Side-chain replacements in a minibinder for a Neisseriaceae periplasmic protein

The starting design is a 94-residue minibinder that lays helices and an extended tail against a periplasmic protein from Neisseriaceae.

Starting design: NLTEEEVLELIEDIIDEIVEIYENEDVDDRRTRRRIRRRARYAFRLLQQFEELFQNLRLVHKVADFLLLAANDVEVREYVIEDDDDSDLLEVLQ

Target: MPFRLFLGILCGLSMVAPVYAQGQPDTVGDFIQKKKVIVDTSKAELCFADDRQCHPVLIGVATPKGTFGLTLNSTDKPGYGGEVIGFKQEGDFLFALHRVWNQIPSERRNERIASPSVSDRIMTNGCINVSDAVYEKLRHYFVLEVI

The two are predicted to dock like this:
Amino acid sequence: MPFRLFLGILCGLSMVAPVYAQGQPDTVGDFIQKKKVIVDTSKAELCFADDRQCHPVLIGVATPKGTFGLTLNSTDKPGYGGEVIGFKQEGDFLFALHRVWNQIPSERRNERIASPSVSDRIMTNGCINVSDAVYEKLRHYFVLEVI
Amino acid sequence: NLTEEEVLELIEDIIDEIVEIYENEDVDDRRTRRRIRRRARYAFRLLQQFEELFQNLRLVHKVADFLLLAANDVEVREYVIEDDDDSDLLEVLQ
């Protein structure tokens, strides 16, 4: 991508503190509507808006609600498989969607994400854990709505 | 029959145009905001139309975030990480 040398990476306007539109889902949604995913915290479930396929996820009581852009963030921290999909920064912390994090085996996250019980899937520190297959698909989506 | 490079070049040209408008014009002017929105939406349609060509998804997401802000006509007050491919400064929650 040689032609992105001057502005793409340095994009001085990224220093402007951006705000996603409140109460205006269609101002952005009309042309990116098909690249939206919806997490319903009452169901602990993630649905892709374009094909309406839904998948169980792990969430937490601290999982932020709202509408967020998605970024791909590399990481060498163990348990994430090298990358997470960030959606909200709070101070020094990043809320993200990521592959099931198994560094504490007693949490049994692989068993929990497979559980039909919603309460079994509400157990993270706020990030949204997804299966590997869902993660690979998510890398192609641009907007998260958490309801 | 466009290539990934050609599509990204078109999008970069649109972003450069929007950046120049931010730097040189009154962005509170209604006609200026409408012009920014129209350009951002066109760039977004290029992203959607040619999505199967793109290999550098991290760059595509950065571009999409910029275009979302430009298309919404609203300044977002959440911190967006300036990330060169690395988020080592943040603690990822689990």
């Amino acid at each position: 991508m040689p032609f992105r040398l001057f502005l793409g990476i340095l994009c001085g306007l990224s220093m402007v503190a951006p705000v996603y539109a409140q109460g205006q889902p269609d101002t952005v949604g009309d042309f990116i509507q098909k690249k939206k995913v919806i997490v319903d915290t009452s169901k602990a479930e993630l649905c892709f808006a374009d094909d309406r396929q839904c998948h169980p996820v792990l969430i937490g009581v601290a999982t932020p609600k709202g509408t967020f852009g998605l970024t791909l963030n590399s990481t060498d921290k163990p348990g994430y498989g090298g990358e997470v999909i960030g959606f909200k920064q709070e101070g020094d912390f990043l809320f993200a969607l990521h592959r099931v994090w198994n560094q504490i085996p007693s949490e049994r996250r692989n068993e929990r994400i497979a559980s039909p019980s919603v309460s079994d899937r509400i157990m993270t520190n706020g990030c949204i854990n997804v299966s590997d297959a869902v993660y690979e698909k998510l890398r192609h989506y641009f907007v998260l709505e958490v309801i | 029959n466009l290539t990934e490079e050609e599509v990204l070049e078109l999008i970069e040209d649109i972003i450069d145009e929007i950046v120049e408008i931010y730097e040189n014009e009154d962005v509170d002017d209604r006609r200026t905001r409408r012009r920014i929105r129209r350009r951002a939406r066109y760039a977004f349609r290029l992203l959607q139309q040619f999505e199967e060509l793109f290999q550098n998804l991290r760059l595509v997401h950065k571009v999409a975030d910029f275009l979302l802000l430009a298309a919404n006509d609203v300044e977002v007050r959440e911190y967006v990480i300036e990330d060169d491919d690395d988020s080592d400064l943040l603690e990822v929650l689990q």

Residues belong to the binder unless marked as the target's. In helix 4, V60, H61 and A64 gather around target F142, while F44 in helix 2 rests on target F31. The tail, L90 to Q94, pairs its backbone with target D92, L94 and N125. All structures and effects here come from computation, not experiment. Each mutant is made from and compared with the working design, the best so far.

1. H61 touches target L70, L72 and F142 and hydrogen-bonds to the backbone of target Y141; loop residue V76 has no regular partner. After H61K and V76L, does the binder bind more or less avidly? Prediction: Less avidly, it seems. The mutant cannot be placed reliably on the target. Lysine may be a poor substitute for the histidine ring, though V76L could contribute.

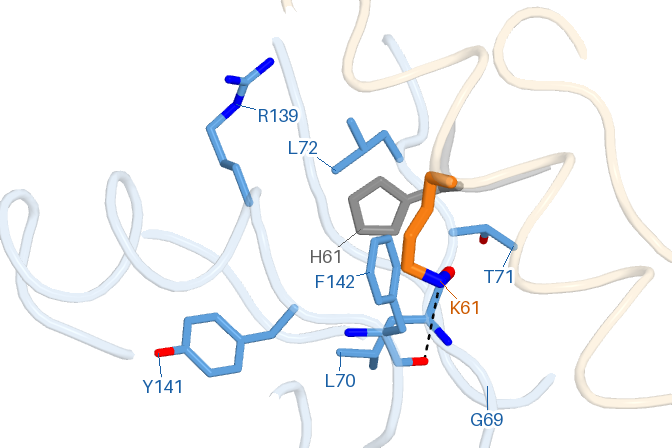
H61K near target L70, L72 and F142, with the old side chain gray, the new one orange and target residues blue. Here and below, any dashes link polar atoms that lie close in one sampled model; the text follows the consensus of the predictions, so the two can differ.

2. D65 in helix 4 grazes target G69, L70 and T71; loop residue R77 makes no lasting contact. Do D65N and R77S favour or disfavour binding? Prediction: They favour it. The binder resettles, with N65 hydrogen-bonding to the backbone of target L70, S77 to that of target T67, and E78 to that of target G69. Neutral side chains may approach this backbone more easily, though neither replacement can be credited alone. Both enter the working design.

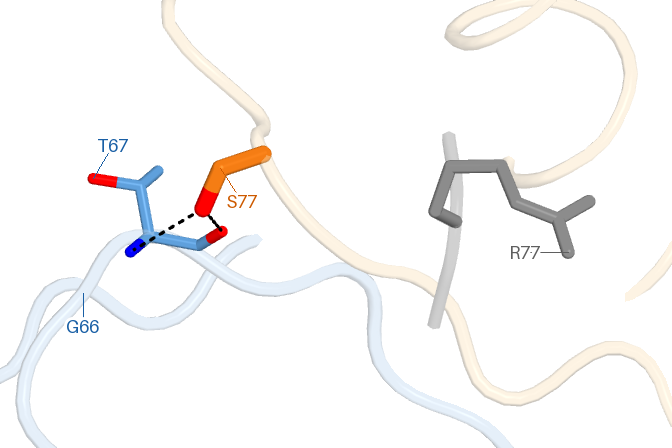
R77S beside target G66 and T67, with the old binder laid onto the new pose.

3. H61 retains its neighbours and now also bonds to the backbone of target R139. Weaker or stronger: the binder with H61I? Prediction: Much weaker. No dependable binding arrangement emerges. Isoleucine's side chain cannot form hydrogen bonds, which suggests that hydrophobic bulk alone is insufficient here.

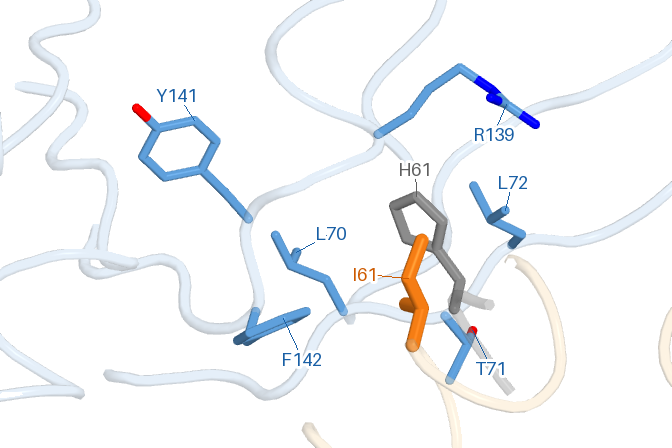
H61I among target L70, L72, R139, Y141 and F142.

4. N65 bonds to target L70; loop residue E78 contacts target F68 and G69 and forms a salt bridge with target K88. After N65W and E78Q, is binding more or less avid? Prediction: Far less avid. The mutant's placement is uncertain. Tryptophan may crowd the target backbone, and glutamine gives up the salt bridge's negative charge; either could be responsible.

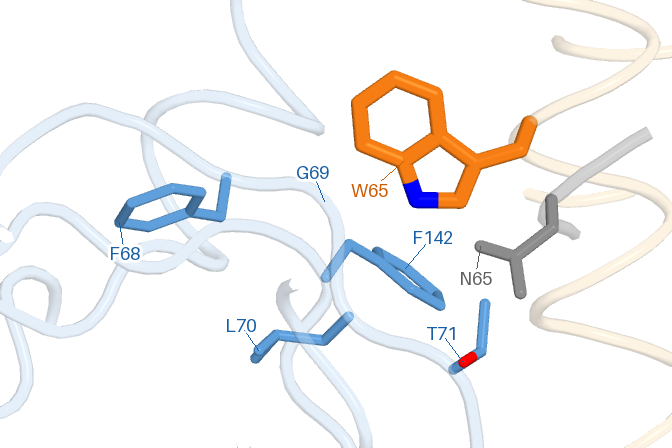
N65W near target G69, L70 and T71.

5. E17 in helix 1 has no target partner, while S77 bonds to target T67. Do E17F and S77L help or hinder binding? Prediction: They help. F17 remains unengaged, but L77 nestles against target G86, F87, K88, Q89 and L94. The binder moves, releasing V76 and E78 from target F68. Leucine's nonpolar packing is the likelier cause, though it is not tested alone. Both replacements are carried forward.

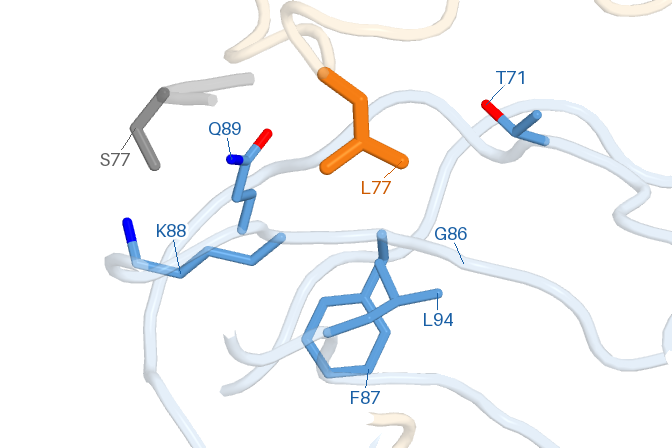
S77L by target F87, K88, Q89 and L94, with the old binder laid onto the new pose.

6. R41 in helix 2 lies against target V28 and F31. Weaker or stronger: the binder with R41E? Prediction: Much stronger. E41 only brushes target V28, but the binder repositions so that F44 and R45 reach that valine and L67 meets target I32. The salt bridge from E51 to target K35 disappears. Removing the long arginine probably lets other residues settle onto this hydrophobic helix face. R41E joins the working design.

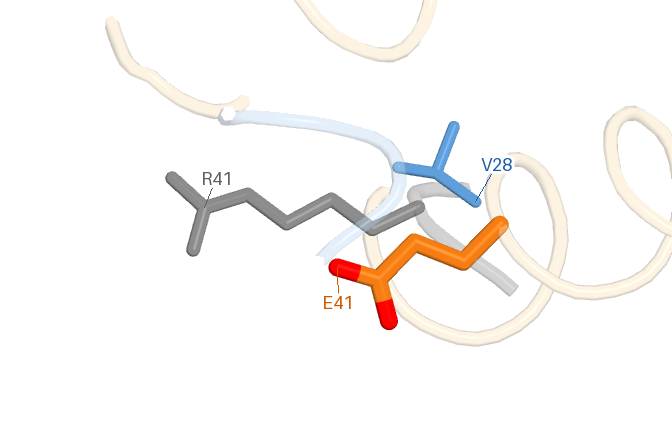
R41E beside target V28, with the old binder laid onto the new pose.

7. In helix 2, R39 has no consistent contact, while F44 covers target V28, F31 and I32. After R39Y and F44R, does the binder hold more or less avidly? Prediction: Far less avidly. Y39 finds no partner. R44 still touches target F31 and bonds to the backbone of target D26, but leaves target V28 and I32. Putting a charge on this nonpolar patch is the likelier problem.

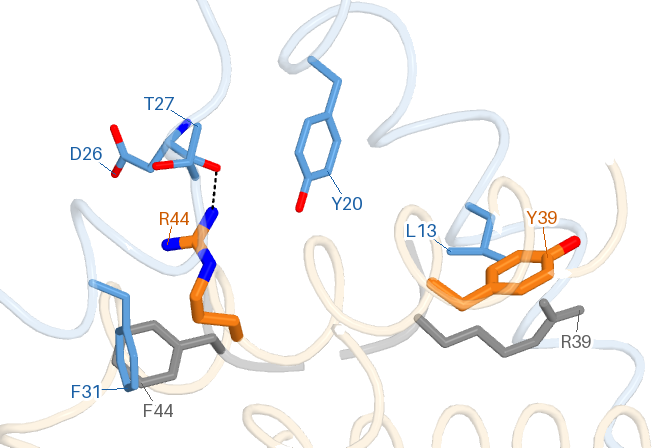
F44R and R39Y with target D26, T27 and F31, the old binder laid onto the new pose.

8. H61 sits by target L70, L72 and F142, and L77 along target G86 to Q89. Do H61V and L77V favour or disfavour binding? Prediction: They strongly disfavour it. The complex cannot be modelled with confidence. Valine lacks both histidine's polar ring and leucine's reach. The earlier H61 mutants suggest that losing the ring could suffice.

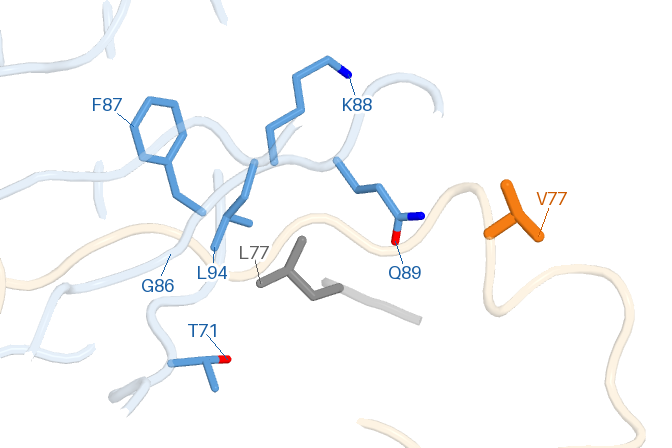
L77V near target F87, K88 and L94, with the mutant laid onto the earlier design's pose.

9. A64 in helix 4 fits against target I32 and F142. Weaker or stronger: the binder with A64Y? Prediction: Weaker. Y64 touches target F31 and F142, but F44 and L67 both lose target I32 as the binder moves. The large ring probably wedges apart surfaces that alanine allows to meet.

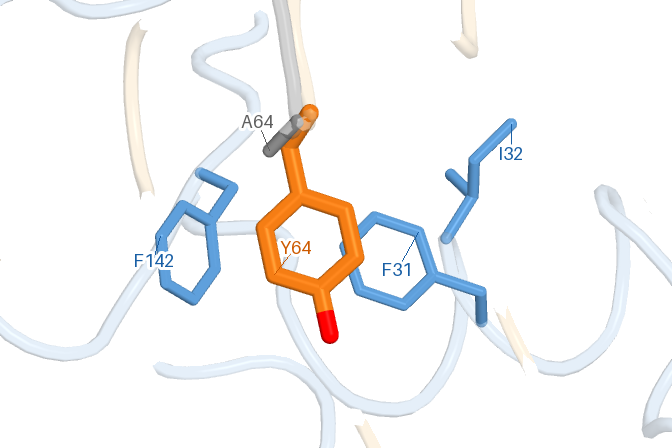
A64Y among target F31, I32 and F142.

10. S87 in helix 5 touches target N73; L90 contacts target Q89, D92 and L94, and its backbone bonds to target K77. After S87Q and L90I, is binding more or less avid? Prediction: Less avid, it seems. Q87 loses touch with the target, and I90 keeps only target Q89 and L94. Glutamine's length or isoleucine's branching near the backbone may spoil the fit.

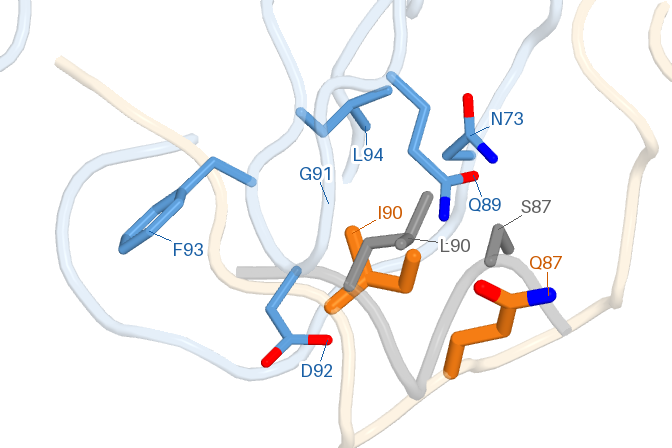
L90I and S87Q with target N73, Q89, D92 and L94.

11. Y42 in helix 2 lacks a regular partner, and F54 in helix 3 leans on target F31. Do Y42H and F54Y favour or disfavour binding? Prediction: They do neither appreciably. H42 stays unengaged, and Y54 merely skims target F31 and F142, suggesting that this contact matters little. The working design is unchanged.

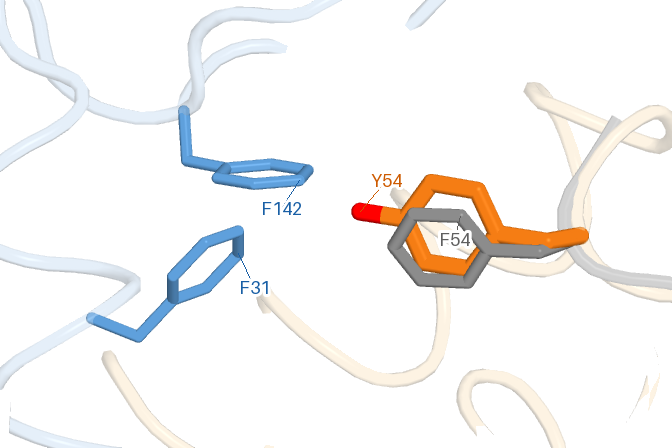
F54Y beside target F31 and F142.

12. R58 in helix 4 hydrogen-bonds to target S74, while S87 touches target N73. Weaker or stronger: the binder with R58Y and S87P? Prediction: Much weaker. Y58 keeps the bond and adds target L72, N73 and E83, but P87 scarcely reaches its partner, and F44 and L67 leave target I32. Tyrosine may displace the binder, or proline may distort helix 5.

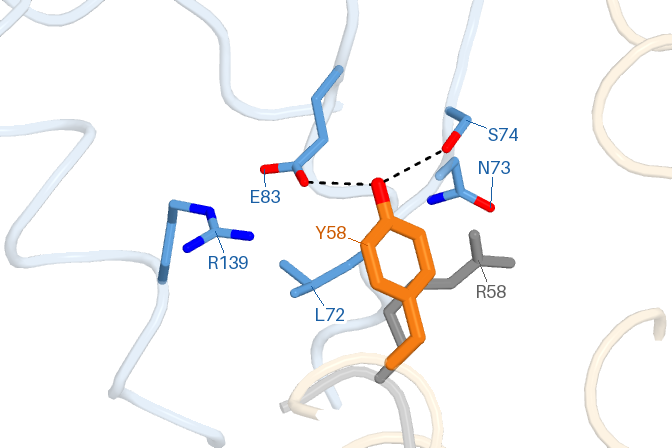
R58Y near target L72, N73, S74 and E83.

13. V92 in the tail rests on target Y80 and V84, its backbone bonded to that tyrosine. After V92L, does the binder bind more or less avidly? Prediction: Far less avidly. L92 additionally reaches target T75, K77 and L94, but the backbone bond is lost, as is the bond from Y79 to target N73. The longer side chain may push the tail out of position.

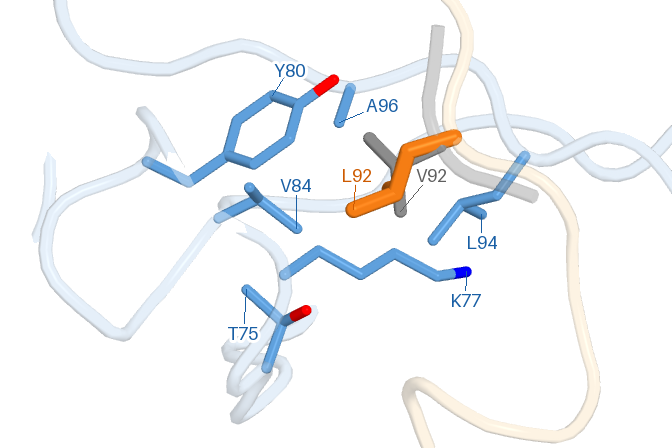
V92L among target K77, Y80, V84 and L94.

14. L57 in helix 4 touches target R139 and H140; E91 lies on target F93 and pairs its backbone with target D92 and L94. Do L57R and E91M help or hinder binding? Prediction: They hinder it greatly. Both new residues keep those contacts, which therefore do not explain the result. Elsewhere, R45, L67 and L93 lose interactions. The added positive charge near target R139 is one possible cause.

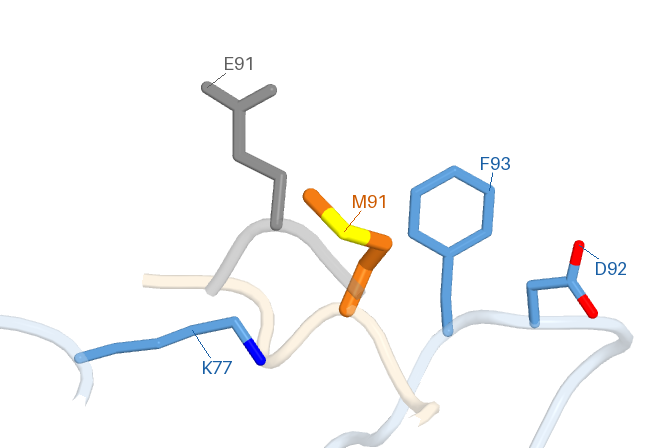
E91M with target K77, D92 and F93.

15. Loop residue E75 pairs its backbone with target T67 and G69, touches target F68 and forms a salt bridge with target K88. Weaker or stronger: the binder with E75D? Prediction: Much weaker. D75 holds none of these contacts, and V74 leaves target T67. Aspartate has the same charge but is one carbon shorter, perhaps too short to reach the lysine while the backbone stays paired.

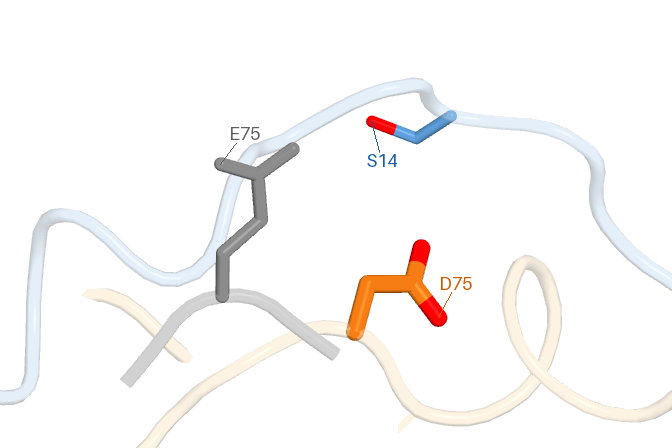
E75D with target S14, the old binder laid onto the new pose.

The best design of the series is mutant 6, which differs from the start by E17F, R41E, D65N and R77L and is predicted to bind far more strongly.

Final design: NLTEEEVLELIEDIIDFIVEIYENEDVDDRRTRRRIRRRAEYAFRLLQQFEELFQNLRLVHKVANFLLLAANDVEVLEYVIEDDDDSDLLEVLQ

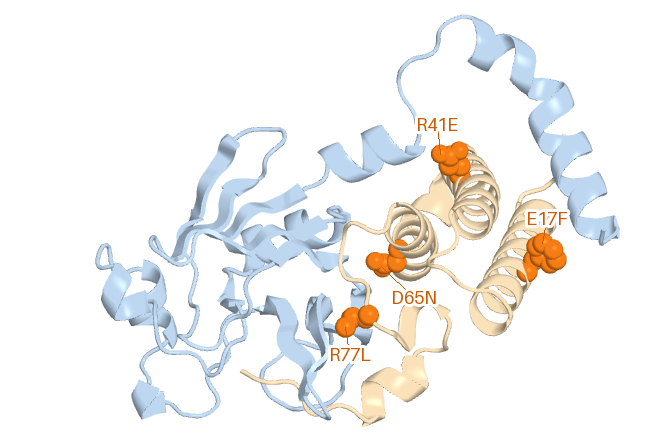
The final complex, with the target pale blue, the binder pale orange and side chains that differ from the start as orange spheres.

Against this target, the predictions favour nonpolar cover for target V28, F31 and I32, supplied by F44, L67 and L68, with glutamate preferred to arginine at binder position 41. Around target F142 they favour a small residue at binder position 64 and histidine at 61, whose ring combines packing with hydrogen bonds. Along the target's strands, the preferred combination is a neutral hydrogen-bonding N65, a full-length acidic E75 and a hydrophobic L77. The tail does best with its backbone paired to the target and L90 and V92 retained.

The predictions argue against extra bulk at binder positions 64 and 92, a shorter acid at 75, and probably arginine at 44. New contacts alone are a poor guide: several mutants with weaker predicted binding regain the salt bridge from E51 to target K35 while pulling R45 and L67 away from target V28 and I32. Keeping that hydrophobic face covered appears to matter more.